User: The target is rabbit gastrotropin.

Target sequence: AFTGKFEMESEKNYDEFMKLLGLPSDVVEKSRNIKIVTEIKQDGQDFTWSHHYSGGQIMTNKFTIGKESEIQTFGGKKFKAVVNMEGGKVVANFPNYQHTSEIKGDKLVEVSSIGGVTYERVSKRLA

Starting binder: SRKKELIRMFRNMRNFLVEEMRKQVKEGEEDAVEEFYDDFEEVLEKYENGEISEEEFQRALIRVLAKFAKYMSPSAVYLFIEDLIMLRQ

Here is the predicted structure of the unmutated complex.
Amino acid sequence: AFTGKFEMESEKNYDEFMKLLGLPSDVVEKSRNIKIVTEIKQDGQDFTWSHHYSGGQIMTNKFTIGKESEIQTFGGKKFKAVVNMEGGKVVANFPNYQHTSEIKGDKLVEVSSIGGVTYERVSKRLA
Amino acid sequence: SRKKELIRMFRNMRNFLVEEMRKQVKEGEEDAVEEFYDDFEEVLEKYENGEISEEEFQRALIRVLAKFAKYMSPSAVYLFIEDLIMLRQ
């Protein structure tokens, strides 16, 4: 289902989403459309989810659907979160932030939300 | 505690960004890395000492990012932004 490698190809609403955080336009422009490769290994309800950034950085998290898991940010902040599967979407809820992921056709579609403002990232499956 | 964890997290981010900026700066721009470190440390100290709230901490770090982003790679900027998003979570 989710297992695969996906390369970011497009995004929607990045500017509006980042302006919500107070980021100025030149910062937003610099960080728009960066190339991220997402590698997912799904074994039943167990996920290993890795991001490979263009600068060579790799960030990996492991979680089990429906169970409390420890999630880390790049800087090392640790969260205890329950990641759920809802209608074929992987859903992570935080106090003020939601991330969802789903496979639509051959693509990985990720949506980030803060206060009703959303940012969408679409990644193509690599051959 | 939450405050101590956030401070540790963003010291890690600062250290990462210092290393990335050293790769990006040109001859004659080396002082910018030290200025970045000092500006970042001032924000961390203010938060640690209770002089600013968590919300003010995030906004201050966004200002540091805005000031020094030209010395960072796109991926470094993006990673800093992701950590800033999660600061309030």
């Amino acid at each position: 289902a989710f297992t695969g490698k996906f390369e970011m190809e497009s995004e929607k609403n990045y500017d509006e989403f980042m302006k919500l955080l107070g980021l100025p336009s030149d910062v937003v422009e610099k960080s728009r459309n960066i190339k991220i490769v997402t590698e997912i290994k799904q074994d039943g309800q167990d996920f290993t989810w890795s991001h490979h950034y263009s600068g060579g950085q790799i960030m990996t998290n492991k979680f089990t659907i429906g169970k409390e898991s420890e999630i880390q940010t790049f800087g090392g902040k640790k969260f205890k979160a329950v990641v759920n599967m809802e209608g074929g979407k992987v859903v992570a809820n935080f106090p003020n932030y939601q991330h969802t992921s789903e496979i639509k056709g051959d693509k990985l579609v990720e949506v980030s939300s803060i206060g009703g403002v959303t940012y969408e990232r679409v990644s193509k499956r690599l051959a | 505690s939450r405050k101590k964890e956030l401070i540790r997290m963003f010291r890690n981010m600062r250290n990462f960004l210092v290393e990335e900026m050293r790769k990006q700066v040109k001859e004659g721009e080396e002082d910018a890395v030290e200025e970045f470190y000092d500006d970042f440390e001032e924000v961390l100290e203010k938060y640690e000492n209770g002089e600013i709230s968590e919300e003010e901490f995030q906004r201050a770090l966004i200002r540091v990012l805005a000031k020094f982003a030209k010395y960072m790679s796109p991926s470094a900027v993006y990673l800093f932004i992701e950590d800033l998003i999660m600061l309030r979570q």

Expert: All structures and effects on binding discussed here are computed predictions, not measurements.

User: What does Glu5Asp + Glu34Lys + Pro74Gly do to the binder?

Expert: It is predicted to be tolerated, so the starting design remains the reference. Asp5 drops the hydrogen bond to target Lys78's backbone, and Gly74 only grazes target Lys30, where proline rested. Binder position 34 has no lasting contact either way.

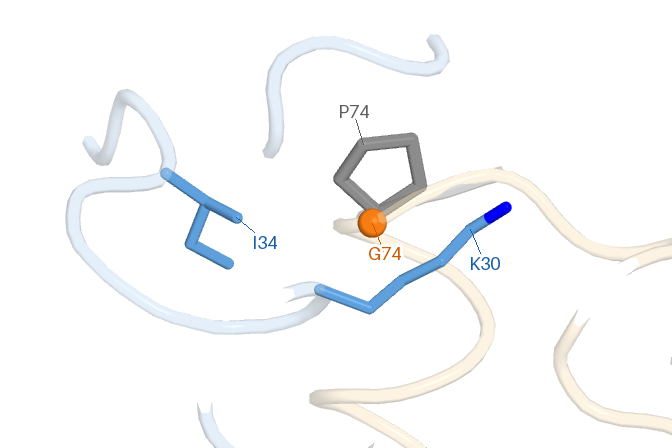
Pro74Gly, with the old side chain gray, the new residue orange, and target Lys30 and Ile34 blue. The close-ups each come from a single predicted structure, whose polar contacts are dashed; the discussion ignores those that don't recur across predictions.

User: And Ile62Tyr + Glu82Trp + Gln89Tyr?

Expert: This design ties with the reference, which stays. Tyr62 adds a hydrogen bond to target Leu21's backbone, and Trp82 trades one with target Tyr53 for packing against Phe17, Met18 and Tyr119. Tyr89 loses glutamine's backbone bonds to the target, so gains and losses may cancel.

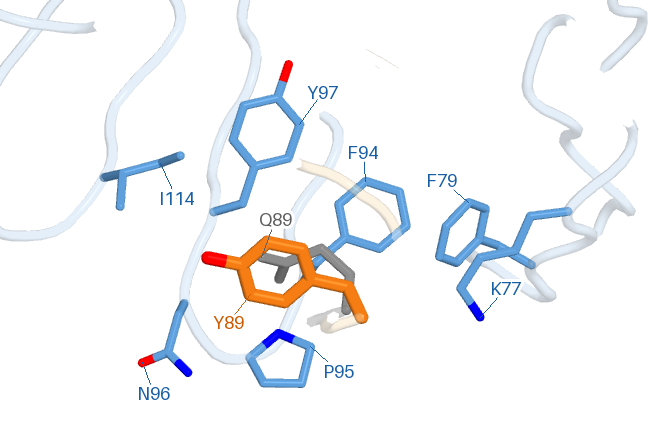
Gln89Tyr beside target Phe79, Asn96 and Tyr97.

User: What about Phe16Asn + Met86Phe + Gln89Tyr?

Expert: It is inferior by the score and is dropped. Asn16 largely loses phenylalanine's packing against target Gln57 and Phe74, while binder residue 86 lets go of target Phe94 and Lys77. Since Tyr89 also appears in a tolerated design, these losses are the likelier causes.

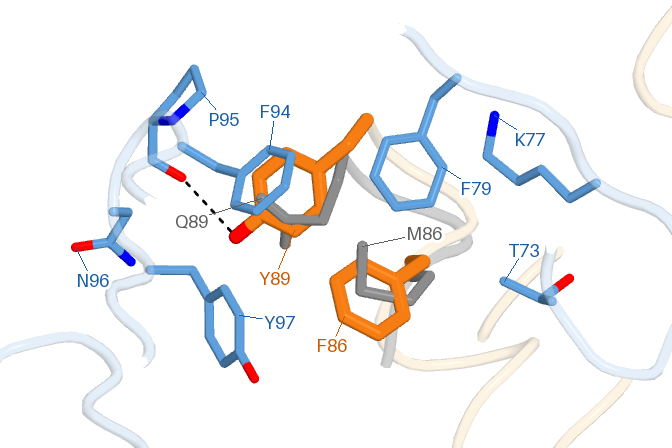
Gln89Tyr and Met86Phe near target Phe79, Phe94 and Tyr97.

User: How does Arg8Tyr + Met13His + Gln89Ile fare?

Expert: The score is essentially unchanged, and the reference stands. Tyr8 settles against target Gly76, and His13 touches target Phe74 as methionine did. Ile89 still meets target Phe94 and Tyr97 without glutamine's hydrogen bonds, suggesting those are dispensable.

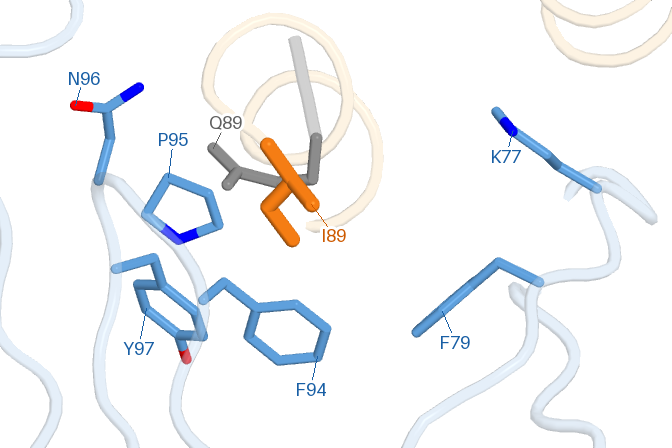
Gln89Ile beside target Phe94 and Tyr97.

User: And Ala69Arg + Lys70Val + Val77Glu?

Expert: These mutations are predicted to be damaging and are discarded. Arg69 gains a salt bridge to target Glu29, but Val70 loses a backbone hydrogen bond to target Lys30. Glu77 hydrogen-bonds to target Lys30 and Ser31, where valine packed; partly burying its charge may cost more than those bonds repay.

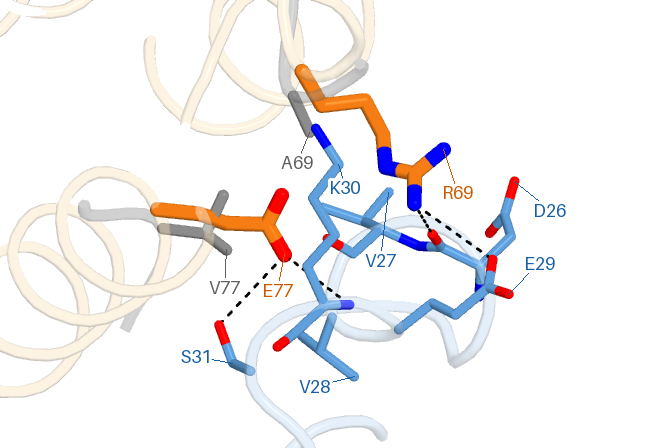
Val77Glu and Ala69Arg near target Glu29, Lys30 and Ser31.

User: What happens with Leu6Ala + Ser73Gln + Pro74Glu?

Expert: The prediction is neutral, leaving the reference in place. Ala6 no longer reaches target Lys77, and binder residue 73 stays peripheral. Glu74 exchanges proline's contact with target Lys30 for Ser31, Ile34 and a hydrogen bond to Ser54.

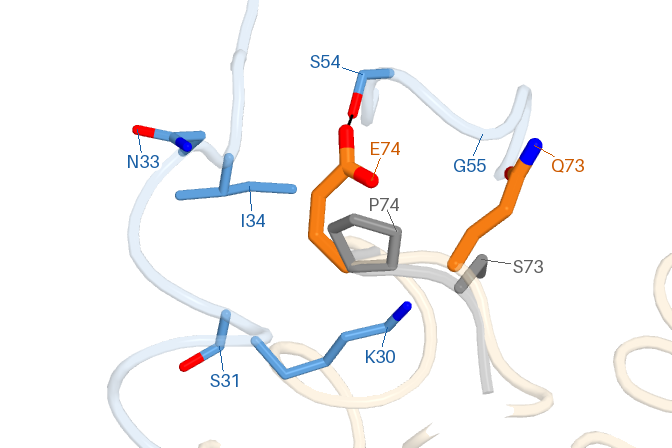
Pro74Glu and Ser73Gln near target Ser31, Ile34 and Ser54.

User: What about Ala32Lys + Ala69Val + Tyr78Arg?

Expert: This design is superior by the score and becomes the reference. Arg78 keeps tyrosine's packing against target Tyr14, Ser31 and Ile34, adding a salt bridge to Glu11 and hydrogen bonds to Tyr119 and the Ser31 backbone. These plausibly outweigh repulsion from nearby target Arg121. Val69 adds packing against target Val27 and Lys30, while Lys32 makes no stable contact. No mutation can be credited alone.

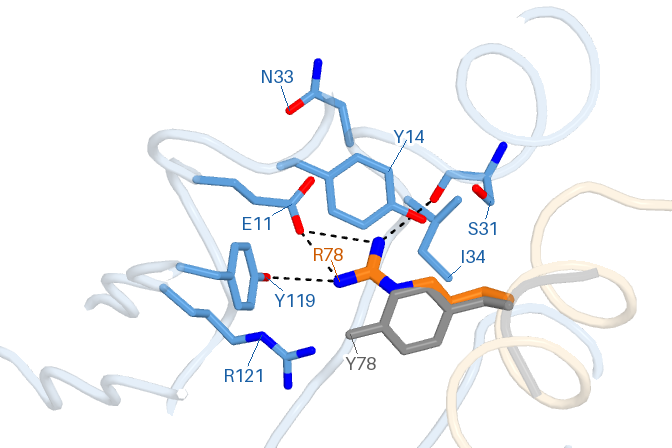
Tyr78Arg among target Glu11, Tyr14, Tyr119 and Arg121.

User: And Met13Ile + Glu41Ser + Pro74Gly?

Expert: It is predicted to be slightly advantageous and is the new reference. Ile13 keeps target Gly75 but leaves Phe74, Gly74 loosens contact with target Lys30, and Ser41 is off the interface. The contacts do not explain the gain.

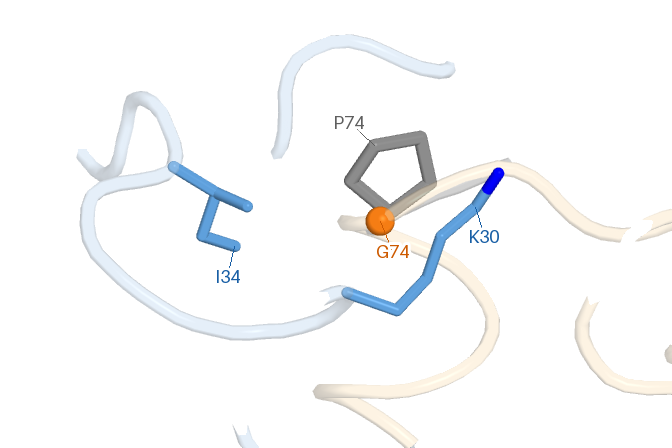
Pro74Gly beside target Lys30 and Ile34.

User: How does Glu5Asp + Ile7Val + Ser53Asn compare?

Expert: It comes out level and is not kept. The shorter Asp5 loses the salt bridge that glutamate makes to target Lys77 in the reference, apparently at little cost. Binder positions 7 and 53 do not engage the target.

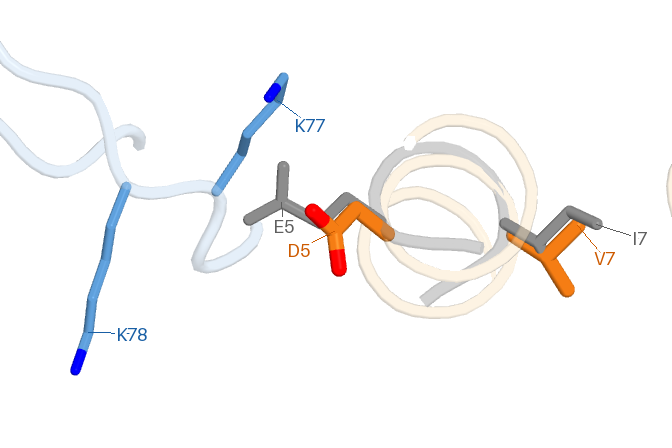
Glu5Asp and Ile7Val, with target Lys77 and Lys78.

User: And Glu5Asp + Ile13Met + Gln24Met?

Expert: The combination is predicted to be tolerated, without replacing the reference. Met13 regains target Phe74, Asp5 again gives up the salt bridge, and binder position 24 remains outside the interface.

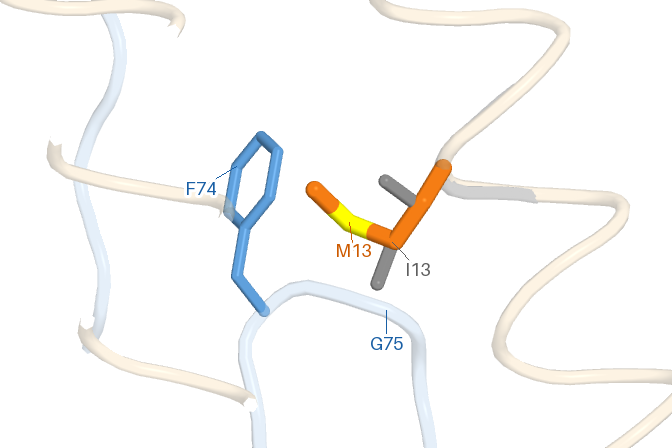
Ile13Met beside target Phe74 and Gly75.

User: What does Lys70Glu + Val77Asn + Leu79Ile do?

Expert: By the score it is far inferior, so the reference holds. Glu70 only brushes target Lys30, as lysine did, and Ile79 retains target Tyr53, Gln57 and Phe74. Asn77 keeps valine's contacts and hydrogen-bonds to target Val27's backbone. These contacts hardly explain the drop, though both designs with a polar residue 77 suffer, hinting at a burial penalty.

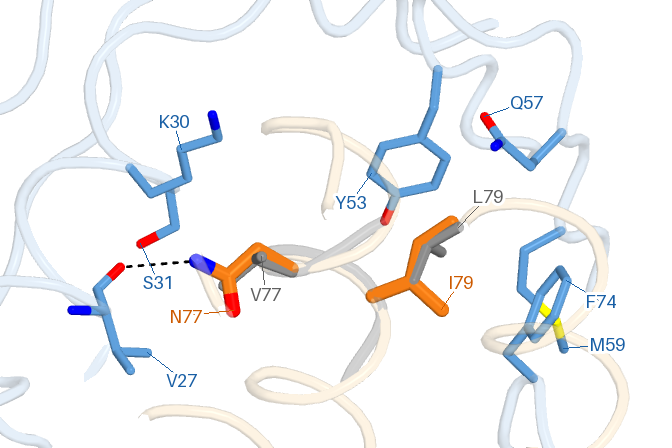
Leu79Ile and Val77Asn near target Val27, Lys30, Tyr53 and Phe74.

User: And Leu65Phe + Met72Glu + Arg88Gln?

Expert: This set is predicted to be damaging and is left behind. Each position keeps its target partners: Val27 for Phe65, Lys30 for Glu72, and Leu21 and Ile114 for Gln88. Binder Glu5 and Leu87 lose contacts with target Lys77, but the cause is unclear.

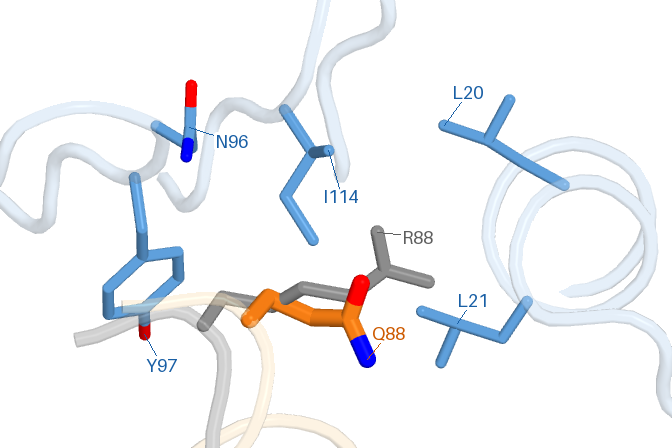
Arg88Gln beside target Leu21 and Ile114.

User: What about Leu65Ile + Gly74Trp + Ile85Leu?

Expert: It is predicted to be severely damaging, and the reference stays. Ile65 still touches target Val27, and Leu85 swaps target Met18 for Phe17. Trp74 presses against target Lys30 and Ile34, which glycine only skimmed, while binder Val77 loses target Ser31. Tryptophan's bulk may unseat the binder's fourth helix, though its effect is not isolated.

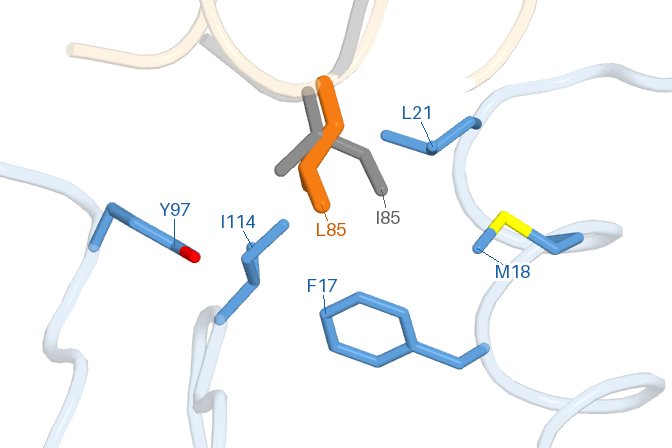
Ile85Leu among target Phe17, Met18, Leu21 and Tyr97.

User: How does Glu5Asp + Leu65Val + Phe68Tyr fare?

Expert: Slightly superior by the score, it becomes the reference. Asp5 loses the salt bridge to target Lys77, Val65 withdraws from target Val27, and binder residue 68 has no persistent target contact. Nothing in these contacts accounts for the improvement.

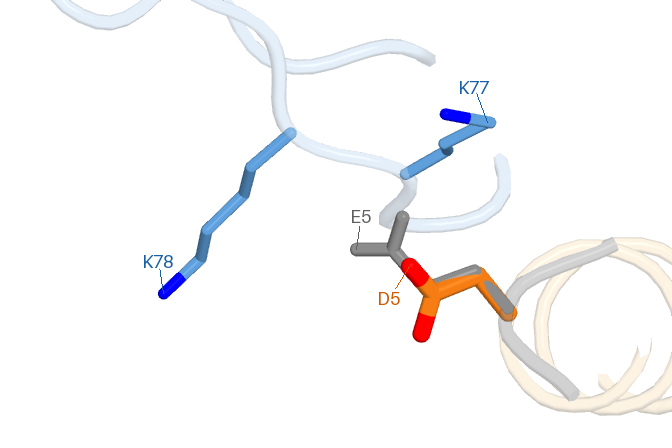
Glu5Asp near target Lys77 and Lys78.

User: And Ile7Val + Gly74Pro + Ile85Val?

Expert: The design matches the reference and is not adopted. Pro74 restores packing against target Lys30, and Val7 stays off the interface. Val85 keeps target Met18, Leu21 and Tyr97 and adds Phe17, so a smaller hydrophobic residue seems to suit this patch too.

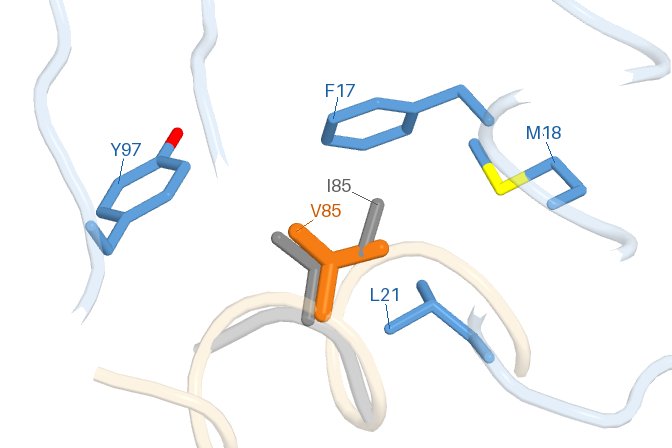
Ile85Val among target Phe17, Met18, Leu21 and Tyr97.

User: What happens with Lys4Met + Ile13Met + Glu82His?

Expert: These mutations are predicted to be tolerated, with the reference unchanged. His82 replaces a salt bridge to target Arg121 with packing against Met59 and Thr73, perhaps an even trade. Met13 leaves target Gly75 and only grazes Phe74; Met4 makes no lasting contact.

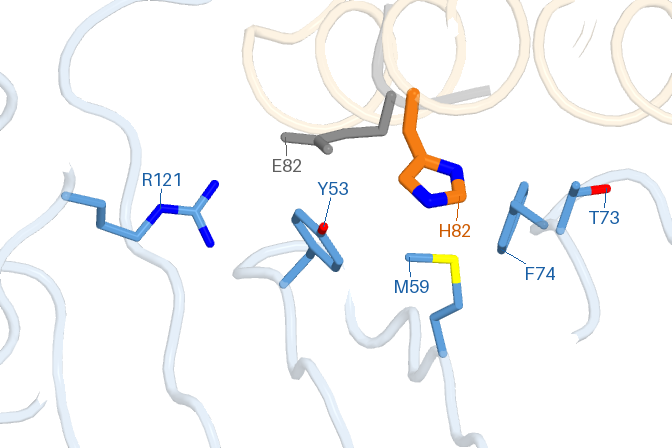
Glu82His near target Met59, Thr73 and Arg121.

User: And Ile7Val + Ala66Ser + Leu87Met?

Expert: The score hardly moves, so the reference remains. Ser66 hydrogen-bonds to target Asp26, which alanine only brushed, while Met87 loosens leucine's contact with target Lys77, possibly offsetting that gain. Val7 again has no target partner.

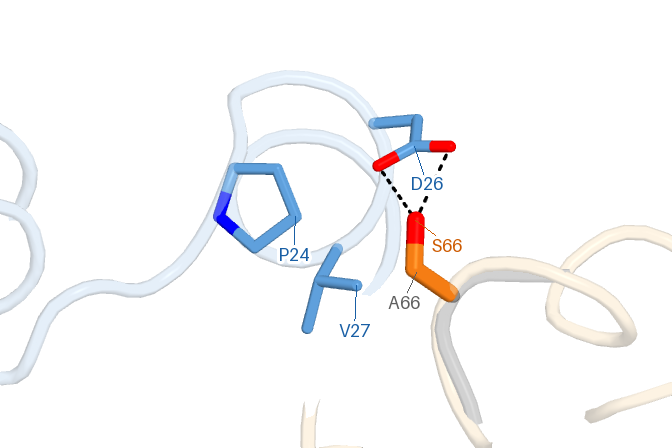
Ala66Ser beside target Pro24, Asp26 and Val27.

User: Which design is best overall?

Expert: The one combining Ala32Lys + Ala69Val + Tyr78Arg, Met13Ile + Glu41Ser + Pro74Gly and Glu5Asp + Leu65Val + Phe68Tyr. It is far superior to the start by the score, with a confidently predicted interface.

Final binder: SRKKDLIRMFRNIRNFLVEEMRKQVKEGEEDKVEEFYDDFSEVLEKYENGEISEEEFQRALIRVVAKYVKYMSGSAVRLFIEDLIMLRQ

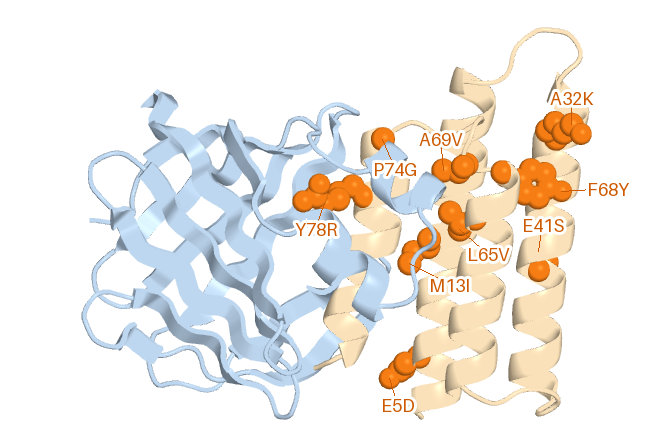
The final complex, with the target pale blue, the binder pale orange and mutated side chains as orange spheres.

User: What does this target want from a binder?

Expert: The predictions favor an interface carried by the binder's fourth helix. Its polar anchors are Arg78, paired with target Glu11, and Asp83, hydrogen-bonded to target Thr73, Phe74 and Gly75. Around them sit nonpolar side chains: Val77 against target Lys30 and Ser31, Leu79 against target Tyr53 and Phe74, Ile81 and isoleucine or valine at 85 around target Met18, and Met86 against target Phe79. Binder Phe16 and Val69 add flanking packing, while positions 5, 13, 82 and 89 accept some variety.

The predictions disfavor designs with a polar residue at binder position 77, tryptophan at 74, Phe16Asn + Met86Phe, or Leu65Phe + Met72Glu + Arg88Gln. Each warning comes from combined mutations, so the blame on any single residue remains an inference.